# Side-chain chemistry at a minibinder interface with an NTF2 fold immunity protein

A protein surface that mixes aromatic rings, charged groups and exposed backbone makes competing demands on a binder. Nonpolar atoms gain from being covered, whereas polar groups stripped of water need new partners. The site considered here, on an NTF2 fold immunity protein domain-containing protein from Gammaproteobacteria, presents this mixture across its loops and strands.

The target sequence is: MKRLIPFVLGLFSLSQNASGMDTPESLVKSFQADYLSWNNHALKVDSAHASIKAMELAEESYKKLLSKYTLPGFKGEPIAYGSEPAHDPQKENIISSAINGDNAIVRTEFPKPYYSPIYEYHLVKAQGRWYLNQVYLVDDEGHYPGL

The starting design is a helical minibinder of 80 residues: SNHPEMWEILQQAEGYSEAELRLALREIVKRGNTAVAEGTDSFDELLEIVEDVLNEQNIVYSREMAEELVEEFQEEQRRR

Computed backbone of the complex, before any changes:
């Protein structure tokens, strides 16, 4: 019977029209991409010039990155950028996601030769949009904020 | 999994998040344990591991800090 076709089209419309921040998973991937771009630009500036100016520029651009993904008033952790970026949409794999009301948790694994970090992205929905509340590095000792 | 003495040495690096320093700690320990298992764990080889990890994460360190990390890693291995 053809009644499922309209329902299936509704599902496709919902997911296929995502602007990169419509779902917890799409927000996480969008953040990973912007983080990687931020990291690589900061590293390029740093390798071209002395570290104090490069760090100030990296901090300023990181605040802009955070303002895209977090609620107003969010205060980030000290920045970190390097040849091994902490986040990368092609290397960092989503291994689970769960939504509970206006909260969501997306877990990722970043495979590396010796140590494969696990991250927990904590998201909050506000005014119909998802935002990052924090990104934790997770191990058997605890959760460490890194956003 | 708990490395309180190495953690305290890493915290000498100022201006880094706890997540960044924990990432460095885990990487140093995992690479160090692999080097021990392979028999490639001389002081100089472990020092190279520590310096490689800190440089990859763009963590500013002194030679003294890196050597202290190696010494503490070796002490932990002797206690095992």
């Amino acid at each position: 019977m053809k009644r499922l076709i309209p329902f299936v089209l509704g599902l496709f419309s919902l997911s296929q029209n995502a602007s990169g921040m419509d779902t917890p998973e799409s927000l996480v991937k969008s953040f990973q991409a912007d983080y990687l771009s931020w990291n690589n630009h900061a590293l390029k500036v740093d390798s071209a010039h002395a570290s104090i100016k490069a760090m100030e520029l990296a901090e300023e651009s990181y605040k802009k990155l955070l303002s895209k993904y977090t609620l107003p008033g969010f205060k980030g952790e000290p920045i970190a950028y390097g040849s091994e970026p902490a986040h990368d949409p092609q290397k960092e794999n989503i291994i689970s996601s769960a939504i509970n009301g206006d909260n969501a948790i997306v877990r990722t694994e970043f495979p590396k030769p010796y140590y494969s970090p696990i991250y927990e992205y904590h998201l909050v929905k506000a005014q119909g949009r998802w935002y990052l509340n924090q990104v934790y590095l997770v191990d058997d000792e605890g959760h460490y904020p890194g956003l | 999994s708990n490395h309180p003495e190495m953690w305290e040495i890493l915290q000498q690096a100022e201006g880094y998040s706890e997540a960044e320093l924990r990432l460095a700690l885990r990487e140093i320990v995992k690479r160090g344990n692999t080097a021990v298992a392979e028999g490639t764990d001389s002081f100089d080889e472990l020092l190279e591991i520590v310096e490689d990890v800190l440089n990859e994460q763009n963590i500013v360190y002194s030679r003294e800090m890196a050597e202290e990390l190696v010494e503490e890693f070796q002490e932990e291995q002797r206690r095992r």

Each candidate is made from, and compared with, the best design so far, called the reference. All structures, and every gain, loss or absence of effect described, are computational estimates rather than measurements.

## 1. R31F

Set against the starting design, R31F is predicted to be far worse. Binder R31, in helix 2, lies against target Y114, and with phenylalanine in its place the binder can no longer be positioned reliably on the target. Arginine can offer a tyrosine ring both a flat surface and a positive charge, so the charge or the longer reach may matter, although there is no dependable structure to confirm this. The starting design remains the reference.

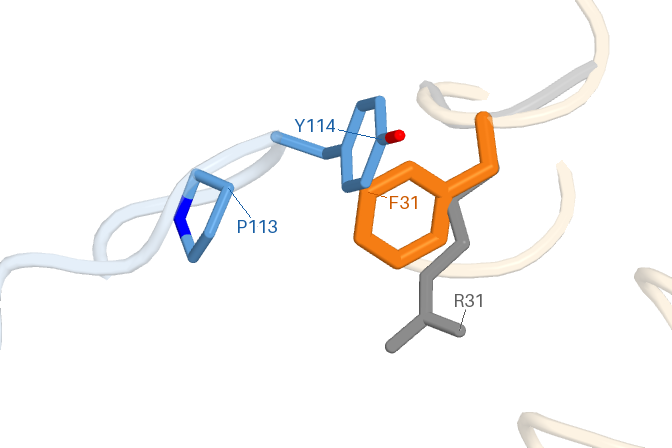
R31F overlaid on the earlier design's pose beside target P113 and Y114, with the old side chain gray, the new one orange and target residues blue. The close-ups each come from a single predicted structure, whose polar contacts are dashed; only those that persist from model to model count as bonds in the text.

## 2. E20T

The modelled interface after E20T is plausibly more stable. Both side chains at this helix 2 position rest on target A80, and binder Q57 gains a hydrogen bond to the backbone of target E84. A compact, uncharged threonine probably suits the small nonpolar alanine better than a long glutamate does. E20T is carried forward.

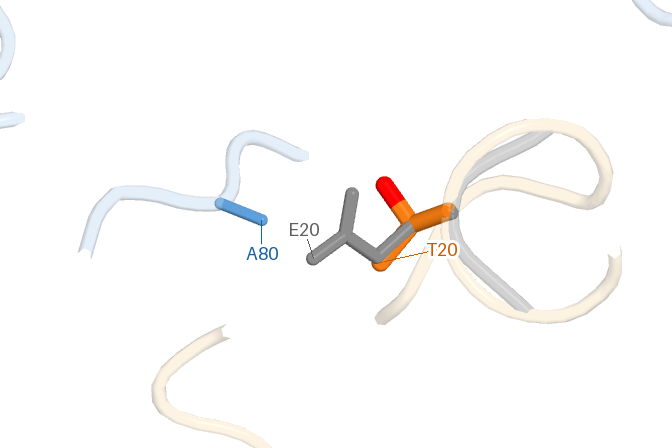
E20T beside target A80.

## 3. Q11K

Q11K appears to have essentially no effect on predicted binding. Neither glutamine nor lysine at this helix 1 position keeps a lasting contact with the target, so the added charge has no evident partner. The reference is unchanged.

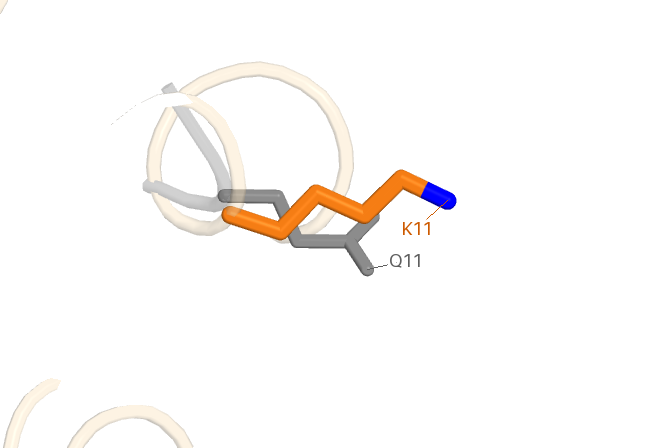
Q11K, with no target residue near enough to be drawn.

## 4. Y16F/A19I

The Y16F/A19I mutations compromise predicted affinity. Binder Y16, in a loop, grazes target P78 and I79, while F16 has no persistent contact. In helix 2, A19 lies against target Y144, whereas I19 meets L137, P145 and G146. Binder S1 also loses its hydrogen bond to target E141, and binder S17 its contact with target E77.

The branched isoleucine may shift the binder, or the missing tyrosine hydroxyl may alter the loop, but the two effects cannot be separated. Neither mutation is kept.

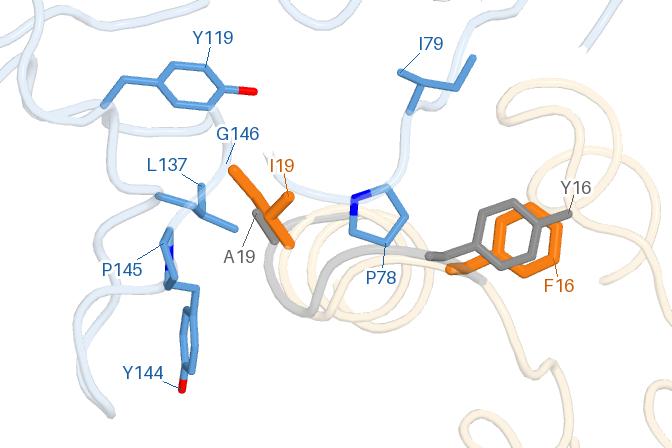
Y16F/A19I with target P78, I79, Y119, L137, Y144, P145 and G146.

## 5. N33E

Owing to N33E, the complex is predicted to strengthen. Position 33, in helix 2, has no steady partner on the target before or after. Elsewhere, binder R26 comes to lie against target D139, and binder S1 loses its hydrogen bond to target E141. These changes do not clearly explain the gain, though glutamate favors helices more than asparagine does and may steady the binding helix. N33E joins E20T in the reference.

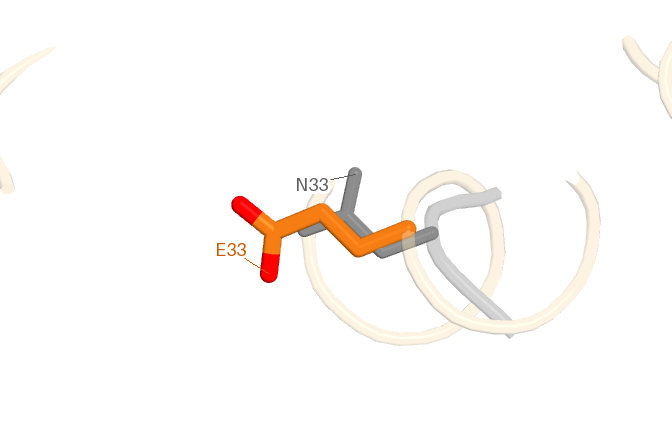
N33E, with no target residue within drawing distance.

## 6. A19G/K30A

Compared with the reference, A19G/K30A is computed to be roughly equivalent. Both mutations fall in helix 2. Position 19 exchanges its contact with target Y144 for a backbone-to-backbone hydrogen bond with P145, while position 30 keeps target Y114 but gives up Y115. Binder W7 now meets target Y144, and binder R22 gains contact with target L137 and a salt bridge to D139. Binder Q57, however, loses its hydrogen bond to target E84. Gains and losses may cancel, and the pair is not retained.

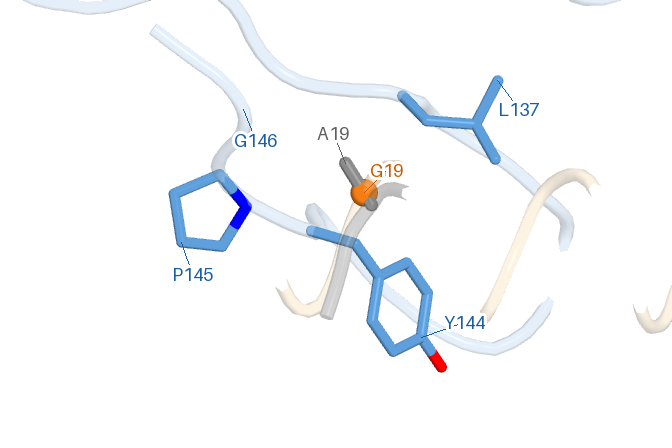
A19G with target L137, Y144, P145 and G146.

## 7. Y16M

After Y16M, the modelled interface is plausibly as stable as before. Methionine in this binder loop only brushes target P78 and I79, as tyrosine does. So marginal a contact seems not to require an aromatic ring, and the reference keeps Y16.

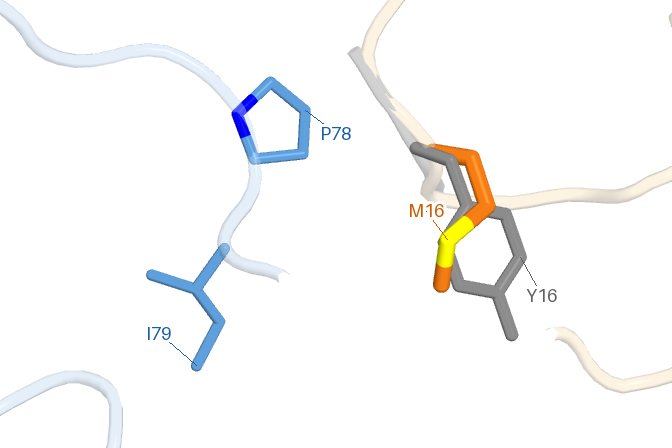
Y16M near target P78 and I79.

## 8. L23Y

L23Y appears to leave predicted binding about the same. Tyrosine preserves the contacts that this helix 2 leucine makes with target Y115 and P117, and adds a hydrogen bond to target K112. At the same time, binder E27 loses its salt bridge to that lysine. K112 thus trades one polar partner for another, which may explain the absence of a net gain. L23 stays.

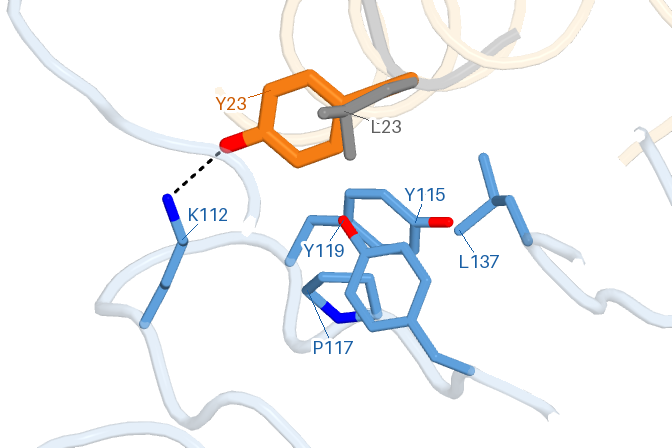
L23Y among target K112, Y115, P117, Y119 and L137.

## 9. Q57N

The Q57N mutation lowers expected affinity. Binder Q57, in helix 3, forms a hydrogen bond with the backbone of target E84, whereas asparagine only skims A80, Y81 and E84. It carries the same amide on a chain shorter by one methylene, probably too short to make the bond. A new contact between binder L23 and target L137 does not compensate, and Q57 is retained.

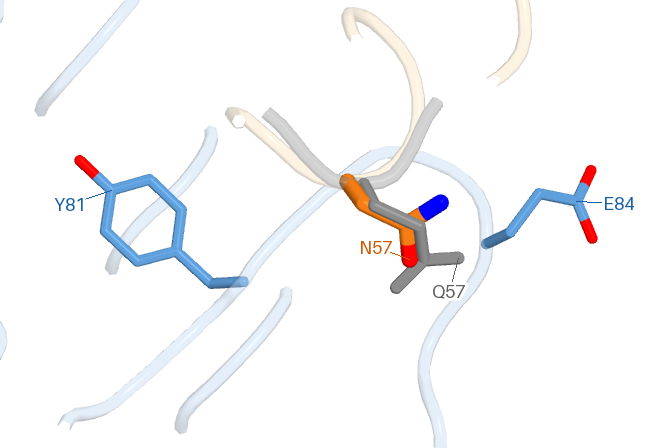
Q57N beside target Y81 and E84.

## 10. Q57R

With Q57R, the complex is predicted to hold together much as before. Arginine also forfeits the bond to target E84, and it sits near the similarly charged target K112. Binder E27 loses its salt bridge to K112, and binder R26 its packing against target D139. In return, binder R22 gains a salt bridge to target E141, and binder L23 reaches target L137.

The hydrogen bond from position 57 therefore seems dispensable when enough compensation arises elsewhere. With no net benefit, the reference is unchanged.

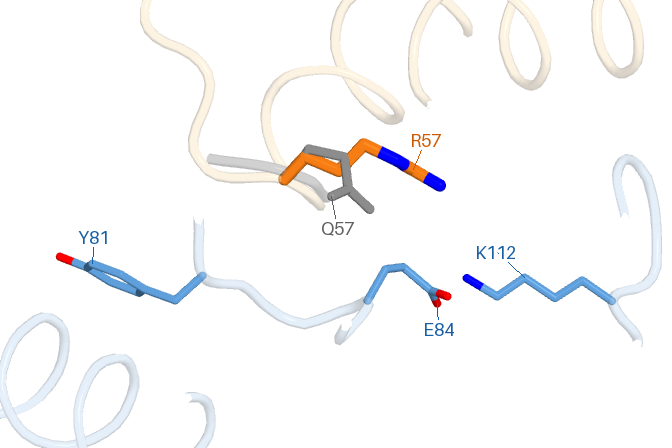
Q57R with target Y81, E84 and K112.

## 11. T20M

Relative to the reference, T20M is predicted to be worse. Methionine still rests on target A80, so the contacts alone do not account for the decline. Since threonine outperforms both glutamate and methionine, removing a charge is unlikely to be the whole story at this position. A short side chain may simply fit better between helix 2 and the target. T20 stays.

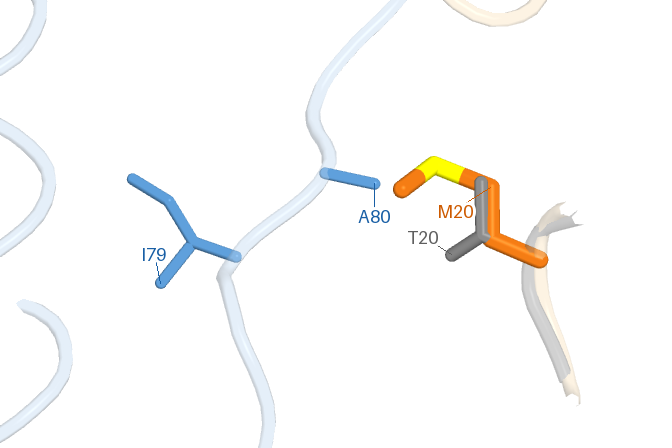
T20M beside target I79 and A80.

## 12. E27M

The modelled interface after E27M is plausibly less stable. In the reference, binder E27 of helix 2 forms a salt bridge with target K112 and lies against Y115. Methionine cannot pair with the lysine and scarcely reaches the tyrosine, and binder R26 loses its packing against target D139.

Because L23Y and Q57R break the same salt bridge without a net penalty, the cost here probably reflects combined losses with nothing gained in exchange. E27 is retained.

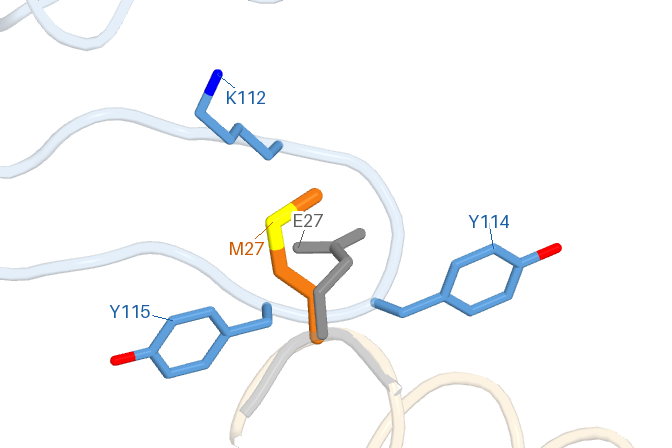
E27M with target K112, Y114 and Y115.

## 13. E18A/A19F

E18A/A19F appears to improve predicted binding. At the start of helix 2, A18 keeps the contact that glutamate makes with target Y144. F19 gives up alanine's contact with Y144 and spreads across target A86, Y119, Y136, L137 and G146, while its backbone forms a hydrogen bond with that of P145. Binder W7 gains contact with target Y144, and binder R22 gains contact with target L137 and a salt bridge to D139.

The backbone bond and the gains at W7 and R22 also occur in the neutral A19G/K30A candidate, which makes burial of the ring in a largely nonpolar pocket an attractive explanation. However, E18A removes a charge near an acidic part of the target, and neither mutation is tested alone. Both enter the reference.

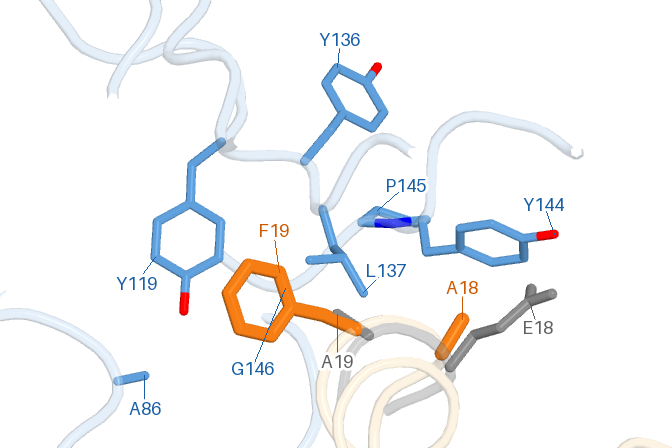
E18A/A19F with target A86, Y119, Y136, L137, Y144, P145 and G146.

## 14. R22E/R31E

The R22E/R31E mutations severely compromise predicted affinity. Binder R22 lies against target L137, E141 and Y144, forms a salt bridge with D139 and makes a hydrogen bond to Y144. Further along helix 2, R31 covers target Y114. With both charges reversed, no trustworthy bound arrangement emerges.

Repulsion between E22 and the target's acidic residues is plausible, but R31F shows that replacing R31 alone can be very damaging, so the blame cannot be apportioned. Both arginines stay.

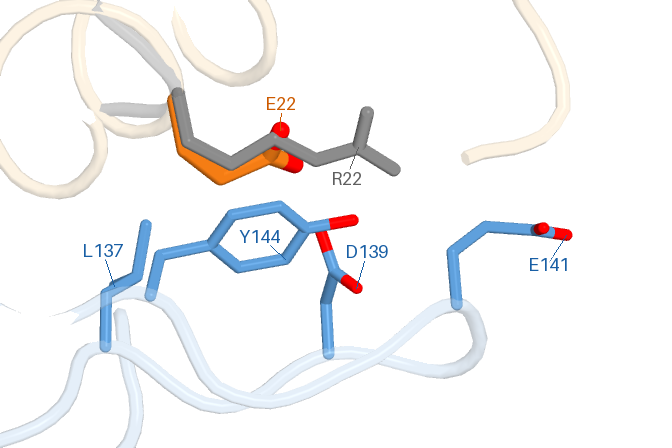
R22E overlaid on the earlier design's pose, with target L137, D139, E141 and Y144.

## 15. N2D

Following N2D, the complex is expected to remain about as strong as before. Binder N2, in the N-terminal loop, rests against target E141. D2 makes a backbone hydrogen bond to E141 but brings its negative charge close to target D140 and E141. The bond may offset the repulsion, or water may screen the charges at this chain end. The mutation is not kept.

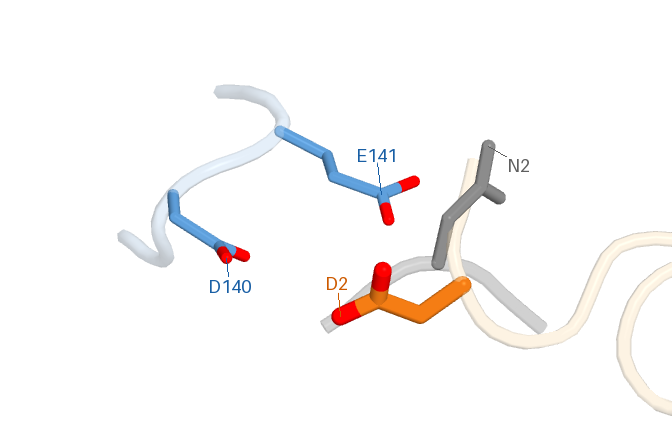
N2D beside target D140 and E141.

## 16. T34V

Against the reference, T34V is computed to be about equivalent. Threonine and valine have similar branched shapes, and both touch target Y114 from helix 2. The contact seems not to depend on the threonine hydroxyl, and T34 remains.

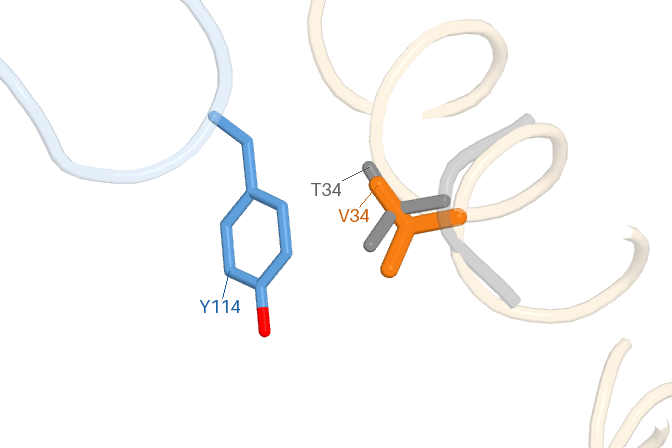
T34V beside target Y114.

## What the target asks of a binder

The best design overall carries E18A/A19F/E20T/N33E and is predicted to bind far better than the starting design.

Its sequence is: SNHPEMWEILQQAEGYSAFTLRLALREIVKRGETAVAEGTDSFDELLEIVEDVLNEQNIVYSREMAEELVEEFQEEQRRR

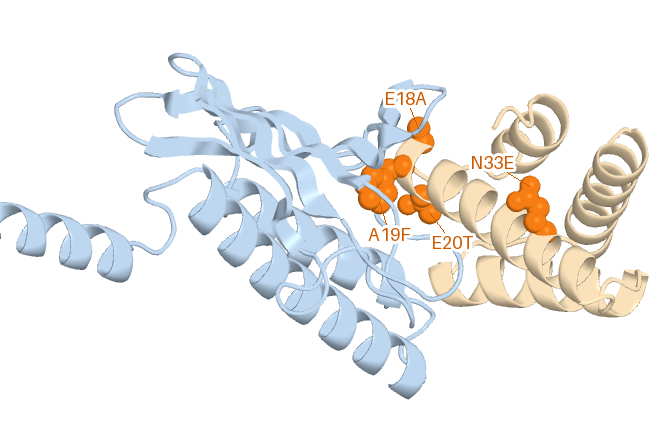
The whole final complex, with the target pale blue, the binder pale orange and the side chains that differ from the start as orange spheres.

In this confidently modelled complex, binder helix 2 carries most of the interface. Near its beginning, the predictions favor phenylalanine at position 19, accompanied by alanine at 18, with the ring against target Y119, Y136 and L137. They also favor a compact threonine at 20 over target A80. Position 23 accepts leucine or tyrosine against target Y115 and P117.

Around this core, the favored charges complement those of the target. Binder R22 and R26 face the acidic stretch from D139 to E141, and binder E27 pairs with target K112. Binder K30, R31 and T34 gather around target Y114, with arginine favored at 31 and valine tolerated at 34. Glutamate is preferred to asparagine at 33 despite lacking a steady target contact. Binder E56, Q57 and N58 add hydrogen bonds to the target backbone at S83, E84 and Y81, respectively.

The predictions argue against replacing R31 with phenylalanine, reversing the charges at 22 and 31 together, or combining F16 with I19. They also disfavor long side chains at 20, methionine at 27 and the shorter amide at 57. Binder positions 2 and 11 tolerate the charged residues tried, while the favored side chains along helix 2 match the opposing surface in both size and charge.